User: What chemical problem does this site on the BLUF domain-containing protein from Actinoplanes pose for an 82-residue minibinder?
Target: MTLSRLIYISAKPPLPSGEIFEIQQQAMRNNARDELTGVLLFNRTCFLQCLEGERVTVTRTFTVIAADDRHHRVELLSMADTDRRAYPDWSMGLLDVDSPAIRVVLDEVVPGGLLPANLSGENSRLLLDRLRGVHLTRRTAVLPSLRPAAMPDLTAPNA
Starting binder: EEFDEEDSELFDRAAEYLIDLQNESSSPDEVAELGARAIRLLKKIAREGGAEEAEEVFERFIEAADEGLEAAEEFIDAVEAQ

Folding the sequences together gives this model.
Amino acid sequence: MTLSRLIYISAKPPLPSGEIFEIQQQAMRNNARDELTGVLLFNRTCFLQCLEGERVTVTRTFTVIAADDRHHRVELLSMADTDRRAYPDWSMGLLDVDSPAIRVVLDEVVPGGLLPANLSGENSRLLLDRLRGVHLTRRTAVLPSLRPAAMPDLTAPNA
Amino acid sequence: EEFDEEDSELFDRAAEYLIDLQNESSSPDEVAELGARAIRLLKKIAREGGAEEAEEVFERFIEAADEGLEAAEEFIDAVEAQ
Repeated sequence: MTLSRLIYISAKPPLPSGEIFEIQQQAMRNNARDELTGVLLFNRTCFLQCLEGERVTVTRTFTVIAADDRHHRVELLSMADTDRRAYPDWSMGLLDVDSPAIRVVLDEVVPGGLLPANLSGENSRLLLDRLRGVHLTRRTAVLPSLRPAAMPDLTAPNA
Repeated sequence: EEFDEEDSELFDRAAEYLIDLQNESSSPDEVAELGARAIRLLKKIAREGGAEEAEEVFERFIEAADEGLEAAEEFIDAVEAQ
């Protein structure tokens, strides 16, 4: 019954570009099962992940994530109760922090870039809040909303 | 493991495109699932038919996605059925 948000950073080896999608898909399946939402930020050397959901479930999921050998030096940055999800429509979103729109926000909030030494609980929460705004803005300017079978002709992105 | 997909320019381009596509969508989980299917299909085609064939399929996928998610999904379905 207590909604919580967890943020961690970790180090990772270089991955083939397609591997990030397998990581995303596994996270999406697990999160859909467990009623978790979130986003996974990445660059060449780091993951930064946000998880939202019931406090006990977020905590248990984090212990599994921390033991995963696809990354190392896992550092919990923030764990706090919250009144609402920041990413309710995302089982696990992907954000490449080297993309131009995200890079602008990152440079403002986390001088020096996405590295463990540059992040705190406070600036990681601010970063994710600011990236949520960038994401929403881009969605209003893009591809129509799609459904598998009966797709309305919506070319305007603000559905 | 079986081929050099991790160094392939094709997979770098595909990853960038698919991340942008899902982040620009009002249905991000559906686009993400379709994107993962597309990557798996491209890996299979590159392994079995070579990088040039996979690149052609990717360009055709982009054309379908420009028309919408339903068209992109139909394209992936059709290629998978081969």

Model: The binder must cover greasy side chains while satisfying the polar groups among them. The target presents Phe21, Met28, Phe42, Trp90 and Leu94 alongside serines, glutamines, exposed backbone and the charged Glu22 and Arg138. All structures and outcomes here are computed, and none has experimental confirmation. Each mutant is compared with the template, the best design so far.

User: Is D29L/A32Q predicted to strengthen or weaken binding?

Model: To weaken it greatly. Binder Asp29 hydrogen-bonds to target Ser91 and its backbone, which a leucine side chain cannot do. In a different pose, Leu29 meets target Trp90 and His135, while Gln32 trades alanine's contacts with Gln25 and Met28 for Gln24 and Leu94. Either swap could be responsible.

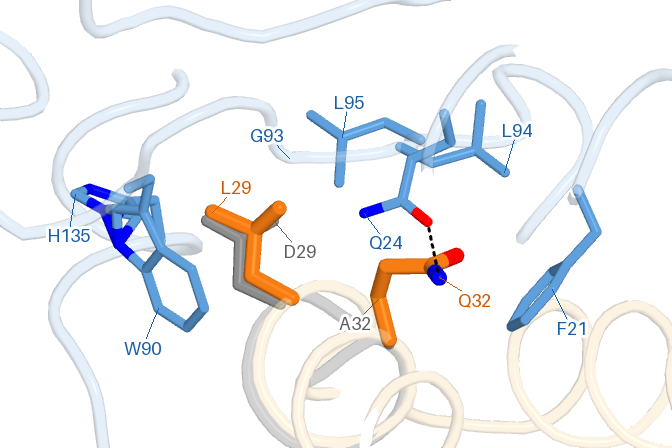
D29L/A32Q near target Gln24, Trp90, Leu94 and His135, with the old binder overlaid on the new pose (old side chains gray, new orange, target blue). Dashes in these pictures mark polar contacts in a single prediction; the text follows the consensus of the predictions, so the two can differ.

User: Does E24K/S25E show enhanced affinity?

Model: No, predicted affinity is diminished. Binder Glu24 loses its salt bridge to target Arg138, as expected of a charge reversal, and position 25 loses its backbone hydrogen bond to Arg139.

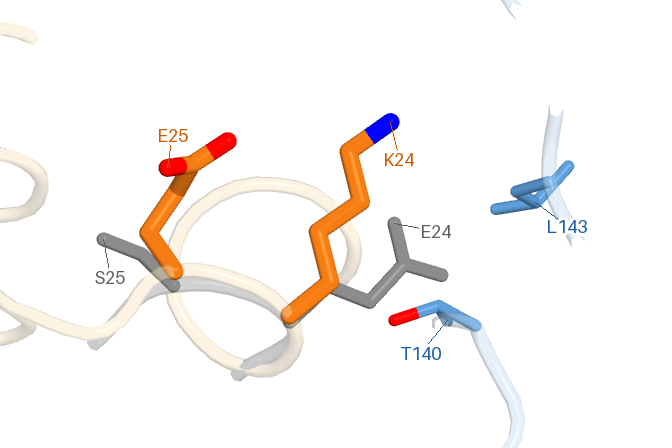
E24K/S25E near target Thr140 and Leu143, with the old binder overlaid on the new pose.

User: Label D4S as gain, loss or neutral.

Model: Neutral, as modelled. Neither side chain makes a lasting target contact. The pose shifts, and binder Lys43 bonds to the backbone of target Ser17 as binder Asp12 lets go of that serine.

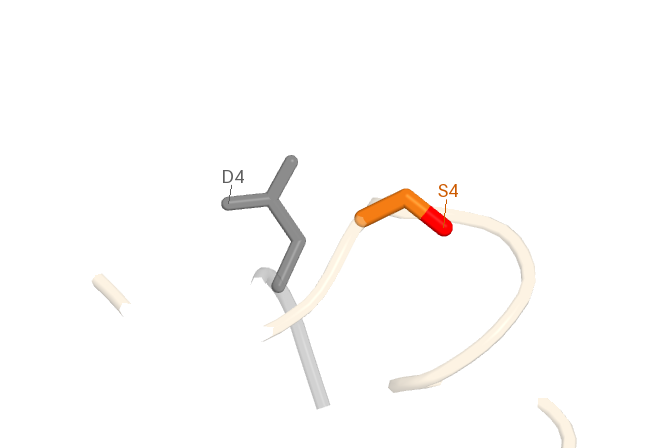
D4S, with the old binder overlaid on the new pose and no target residue close enough to draw.

User: L18Y/S26T: good idea or bad idea?

Model: Bad idea; predicted binding drops. Binder Tyr18 rests on target Phe21 as leucine does, and Thr26 gives up serine's faint contact with Arg139. These small differences leave the drop unexplained.

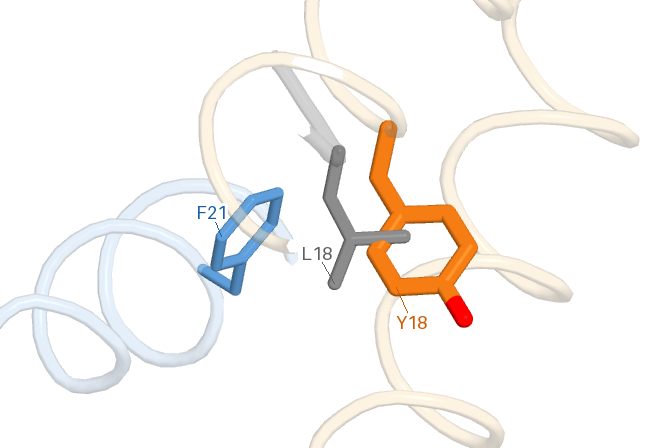
L18Y beside target Phe21.

User: Is complex formation favoured or disfavoured by L21F/E24N/E70P?

Model: Strongly disfavoured in the prediction, with no reliable pose. Binder Asn24 lacks the charge that pairs with target Arg138. Leu21 and Glu70 make no lasting target contact, but proline at 70 may disrupt helix 4.

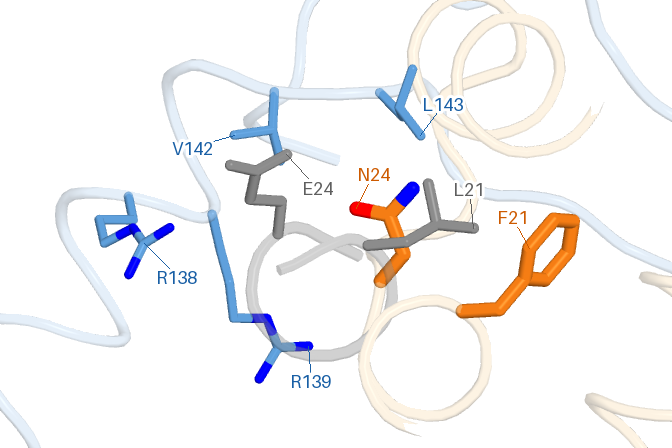
L21F and E24N placed on the template's pose, near target Arg138, Arg139, Val142 and Leu143.

User: Does E6D/F11M/D29E strengthen or weaken binding?

Model: Neither; predicted binding stays about the same. Binder Glu29 keeps aspartate's hydrogen bonds to target Ser91, suggesting that a longer polar group fits. Met11 settles against target Ser17, and Asp6 loses a marginal contact with Pro16.

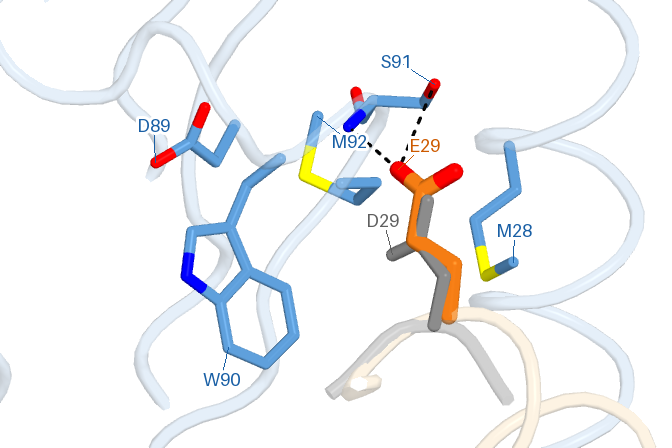
D29E among target Met28, Trp90 and Ser91.

User: Is affinity enhanced by G68S?

Model: No, it is computed to be comparable. This binder loop position has no consistent target contact as glycine or serine.

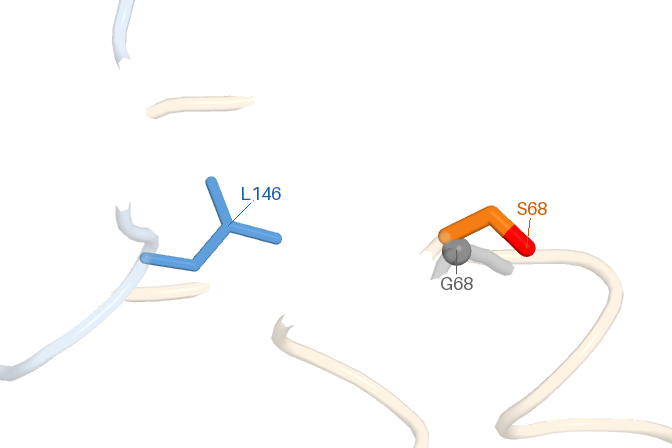
G68S near target Leu146.

User: Gain, loss or neutral for F11K/L21W/G68L?

Model: A large predicted loss, with the pose left uncertain. Binder Phe11 only grazes target Ser17, and the other positions lack stable contacts. Extra bulk at 21 or 68 might disturb the binder's fold, but no swap is isolated.

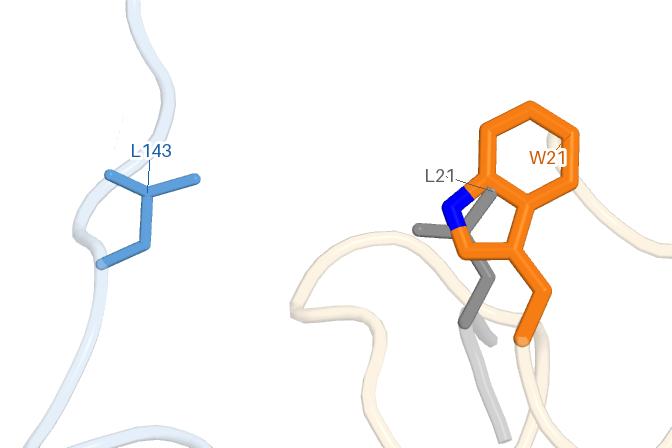
L21W near target Leu143.

User: Is D12H a good or bad idea?

Model: A bad one; modelled binding falls. Binder Asp12 hydrogen-bonds to target Ser17, whereas histidine merely brushes it, perhaps being a poorer partner for the hydroxyl. The shifted pose also loses the salt bridge from binder Asp20 to target Arg138.

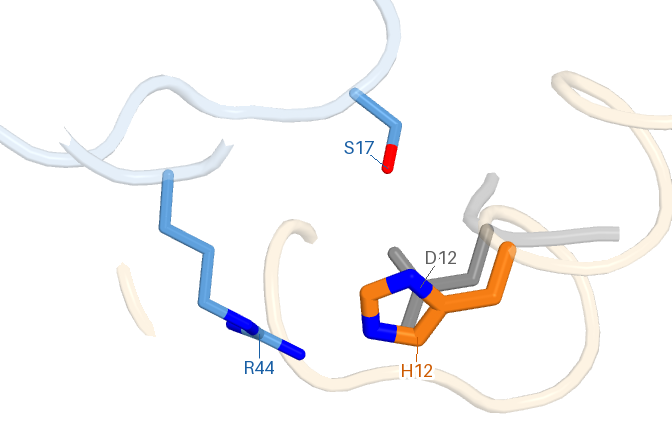
D12H near target Ser17 and Arg44.

User: Does E6D alone favour or disfavour the complex?

Model: Neither; predicted formation is essentially unaffected. The shorter acid loses binder Glu6's glancing contact with target Pro16, which apparently matters little.

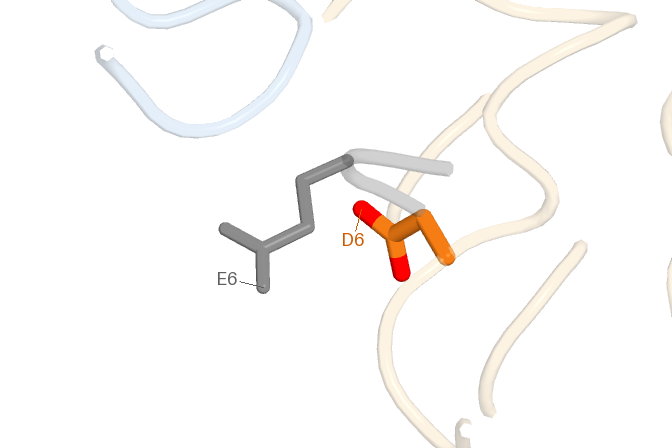
E6D, with the old binder overlaid on the new pose and no target residue within drawing range.

User: Should E30G/A36K/I39V strengthen or weaken binding?

Model: It is predicted to weaken it sharply, and no dependable pose emerges. In the template, binder Ala36 fits against target Gln25, and Ile39 against Phe21. Lysine may crowd the first site, valine may underfill the second, and Gly30 may loosen helix 2.

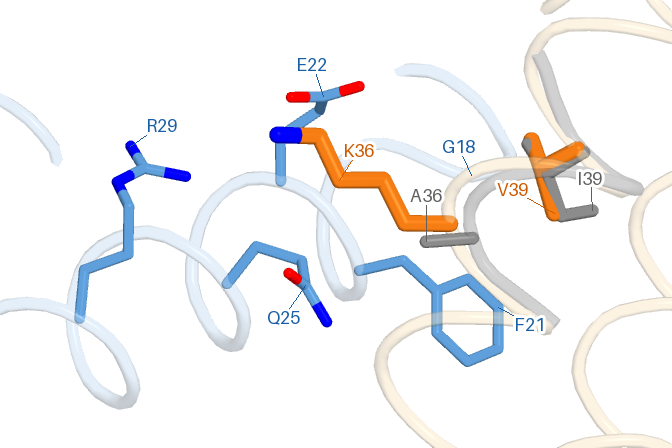
A36K and I39V near target Phe21, Glu22, Gln25 and Arg29.

User: Does E33R enhance affinity over the template?

Model: Yes, predicted affinity is enhanced, and this becomes the template. Like glutamate, binder Arg33 only skims target Gln25 and Met28, so direct contacts do not explain it. Binder Lys43 gains a bond to target Ser17's backbone, while Asp12 and Asp20 release target Ser17 and Arg138. Reducing this acidic binder's negative charge may help it settle differently.

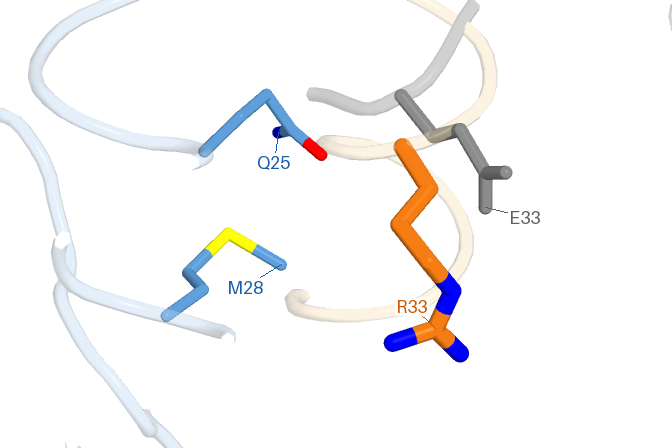
E33R beside target Gln25 and Met28.

User: How would you label R13Q/R40E/A65M?

Model: As a large predicted loss. Binder Arg40 forms a salt bridge with target Glu22, and Glu40 instead sets acid against acid. That is the likeliest cause, though it is not isolated. Gln13 and Met65 make no lasting target contact, and binder Lys43 loses its bond to target Ser17.

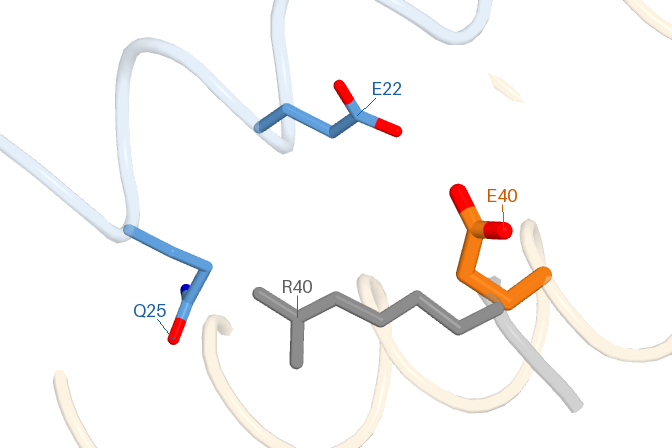
R40E near target Glu22 and Gln25.

User: S8L/D29N/G35S: good idea or bad?

Model: Good idea; computed affinity rises, and all three swaps enter the template. Binder Asn29 keeps the hydrogen bonds to target Ser91 without a charge. Ser35 reaches target Phe21, which glycine does not, and Leu8 grazes Ser17. Binder Asp12 regains its bond to Ser17, and Arg33 closes on target Gln25. The credit cannot be divided.

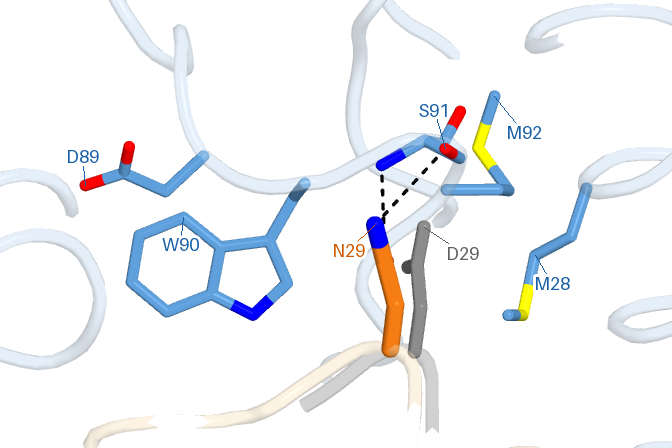
D29N among target Met28, Trp90 and Ser91.

User: Is the complex favoured or disfavoured by A15E/I39M?

Model: Favoured in the prediction, so both swaps carry forward. Binder Glu15 keeps alanine's contact with target Phe21, adds Ile20 and hydrogen-bonds to the backbone of Gly18. Its carbon stem can cover greasy surface while its tip accepts a bond. Met39 covers target Gly18 and Phe21 as isoleucine does, and may also contribute.

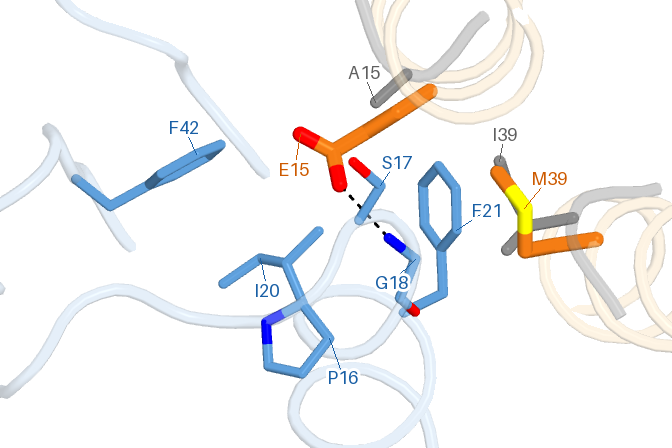
A15E and I39M around target Gly18, Ile20 and Phe21.

User: Does N23S strengthen binding or weaken it?

Model: It is predicted to weaken it. Binder Asn23 hydrogen-bonds to the backbone of target Leu94 and lies against His135. Serine loses both interactions and only brushes Trp90 and Leu94, probably because it is too short.

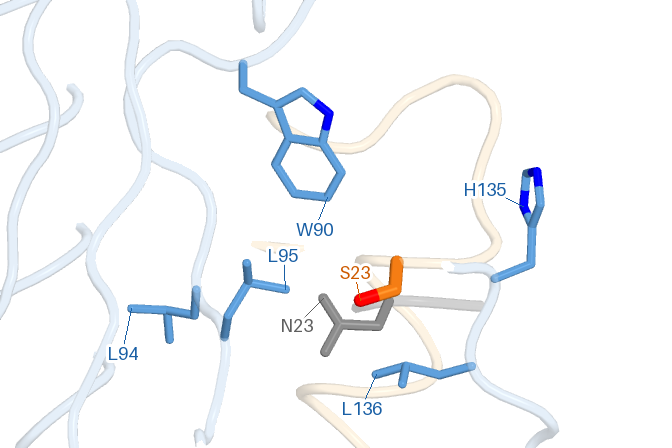
N23S near target Trp90, Leu94 and His135.

User: Does I19M/E24V show enhanced affinity?

Model: No, modelled affinity is diminished. Binder Met19 keeps isoleucine's contacts with target Phe21, Phe42 and Leu94 and extends to Leu95 and Asp96. Val24 meets target Leu143, replacing a glutamate that by now only grazes Arg138 and Arg139. However, binder Asn23 loses its bond to Leu94's backbone, which may outweigh the added packing.

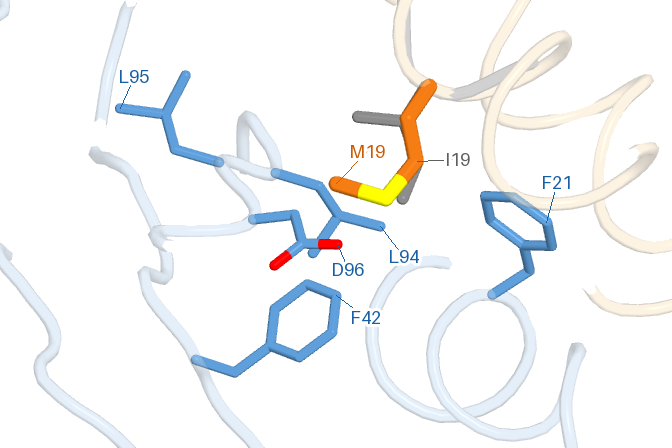
I19M among target Phe21, Phe42, Leu94, Leu95 and Asp96.

User: Which design is best overall?

Model: The one carrying S8L/A15E/D29N/E33R/G35S/I39M, which is predicted to bind far better than the start, with a confidently modelled interface.
Final binder: EEFDEEDLELFDRAEEYLIDLQNESSSPNEVARLSARAMRLLKKIAREGGAEEAEEVFERFIEAADEGLEAAEEFIDAVEAQ

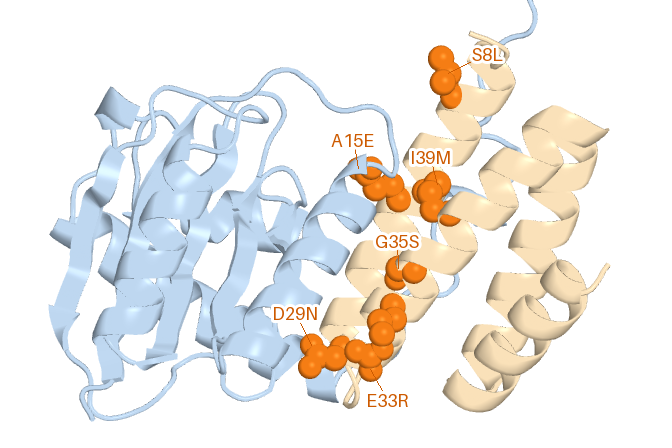
The final complex, with the target pale blue, the binder pale orange and side chains that differ from the start as orange spheres.

User: What does this target want from a binder?

Model: The predictions favor close packing around target Phe21, from hydrophobic binder Leu18, Ile19 and Met39, small Ser35 and the stem of Glu15. Ile19 also covers target Phe42 and Leu94, Pro28 covers Trp90, and the small Ala32 and Ala36 sit against the helix bearing Gln25.

Around that packing, they favor polar side chains with enough reach: binder Asn23 for target Leu94's backbone, an amide or acid at 29 for Ser91, Gln22 for Gln24, Glu15 for Gly18's backbone, and Asp12 and Lys43 for Ser17. Positive charge suits binder position 40, opposite target Glu22, and arginine outperforms glutamate at 33. The starting salt bridges to target Arg138 appear dispensable, since the best design lacks them.

The clearest swaps to avoid are serine at binder position 23 and histidine at 12. Combined mutants also caution against an acid at 40, leucine at 29, bulk at 21, 32 or 36, and proline or glycine within helices. Extra contacts are not necessarily favored when a backbone hydrogen bond is lost along the way.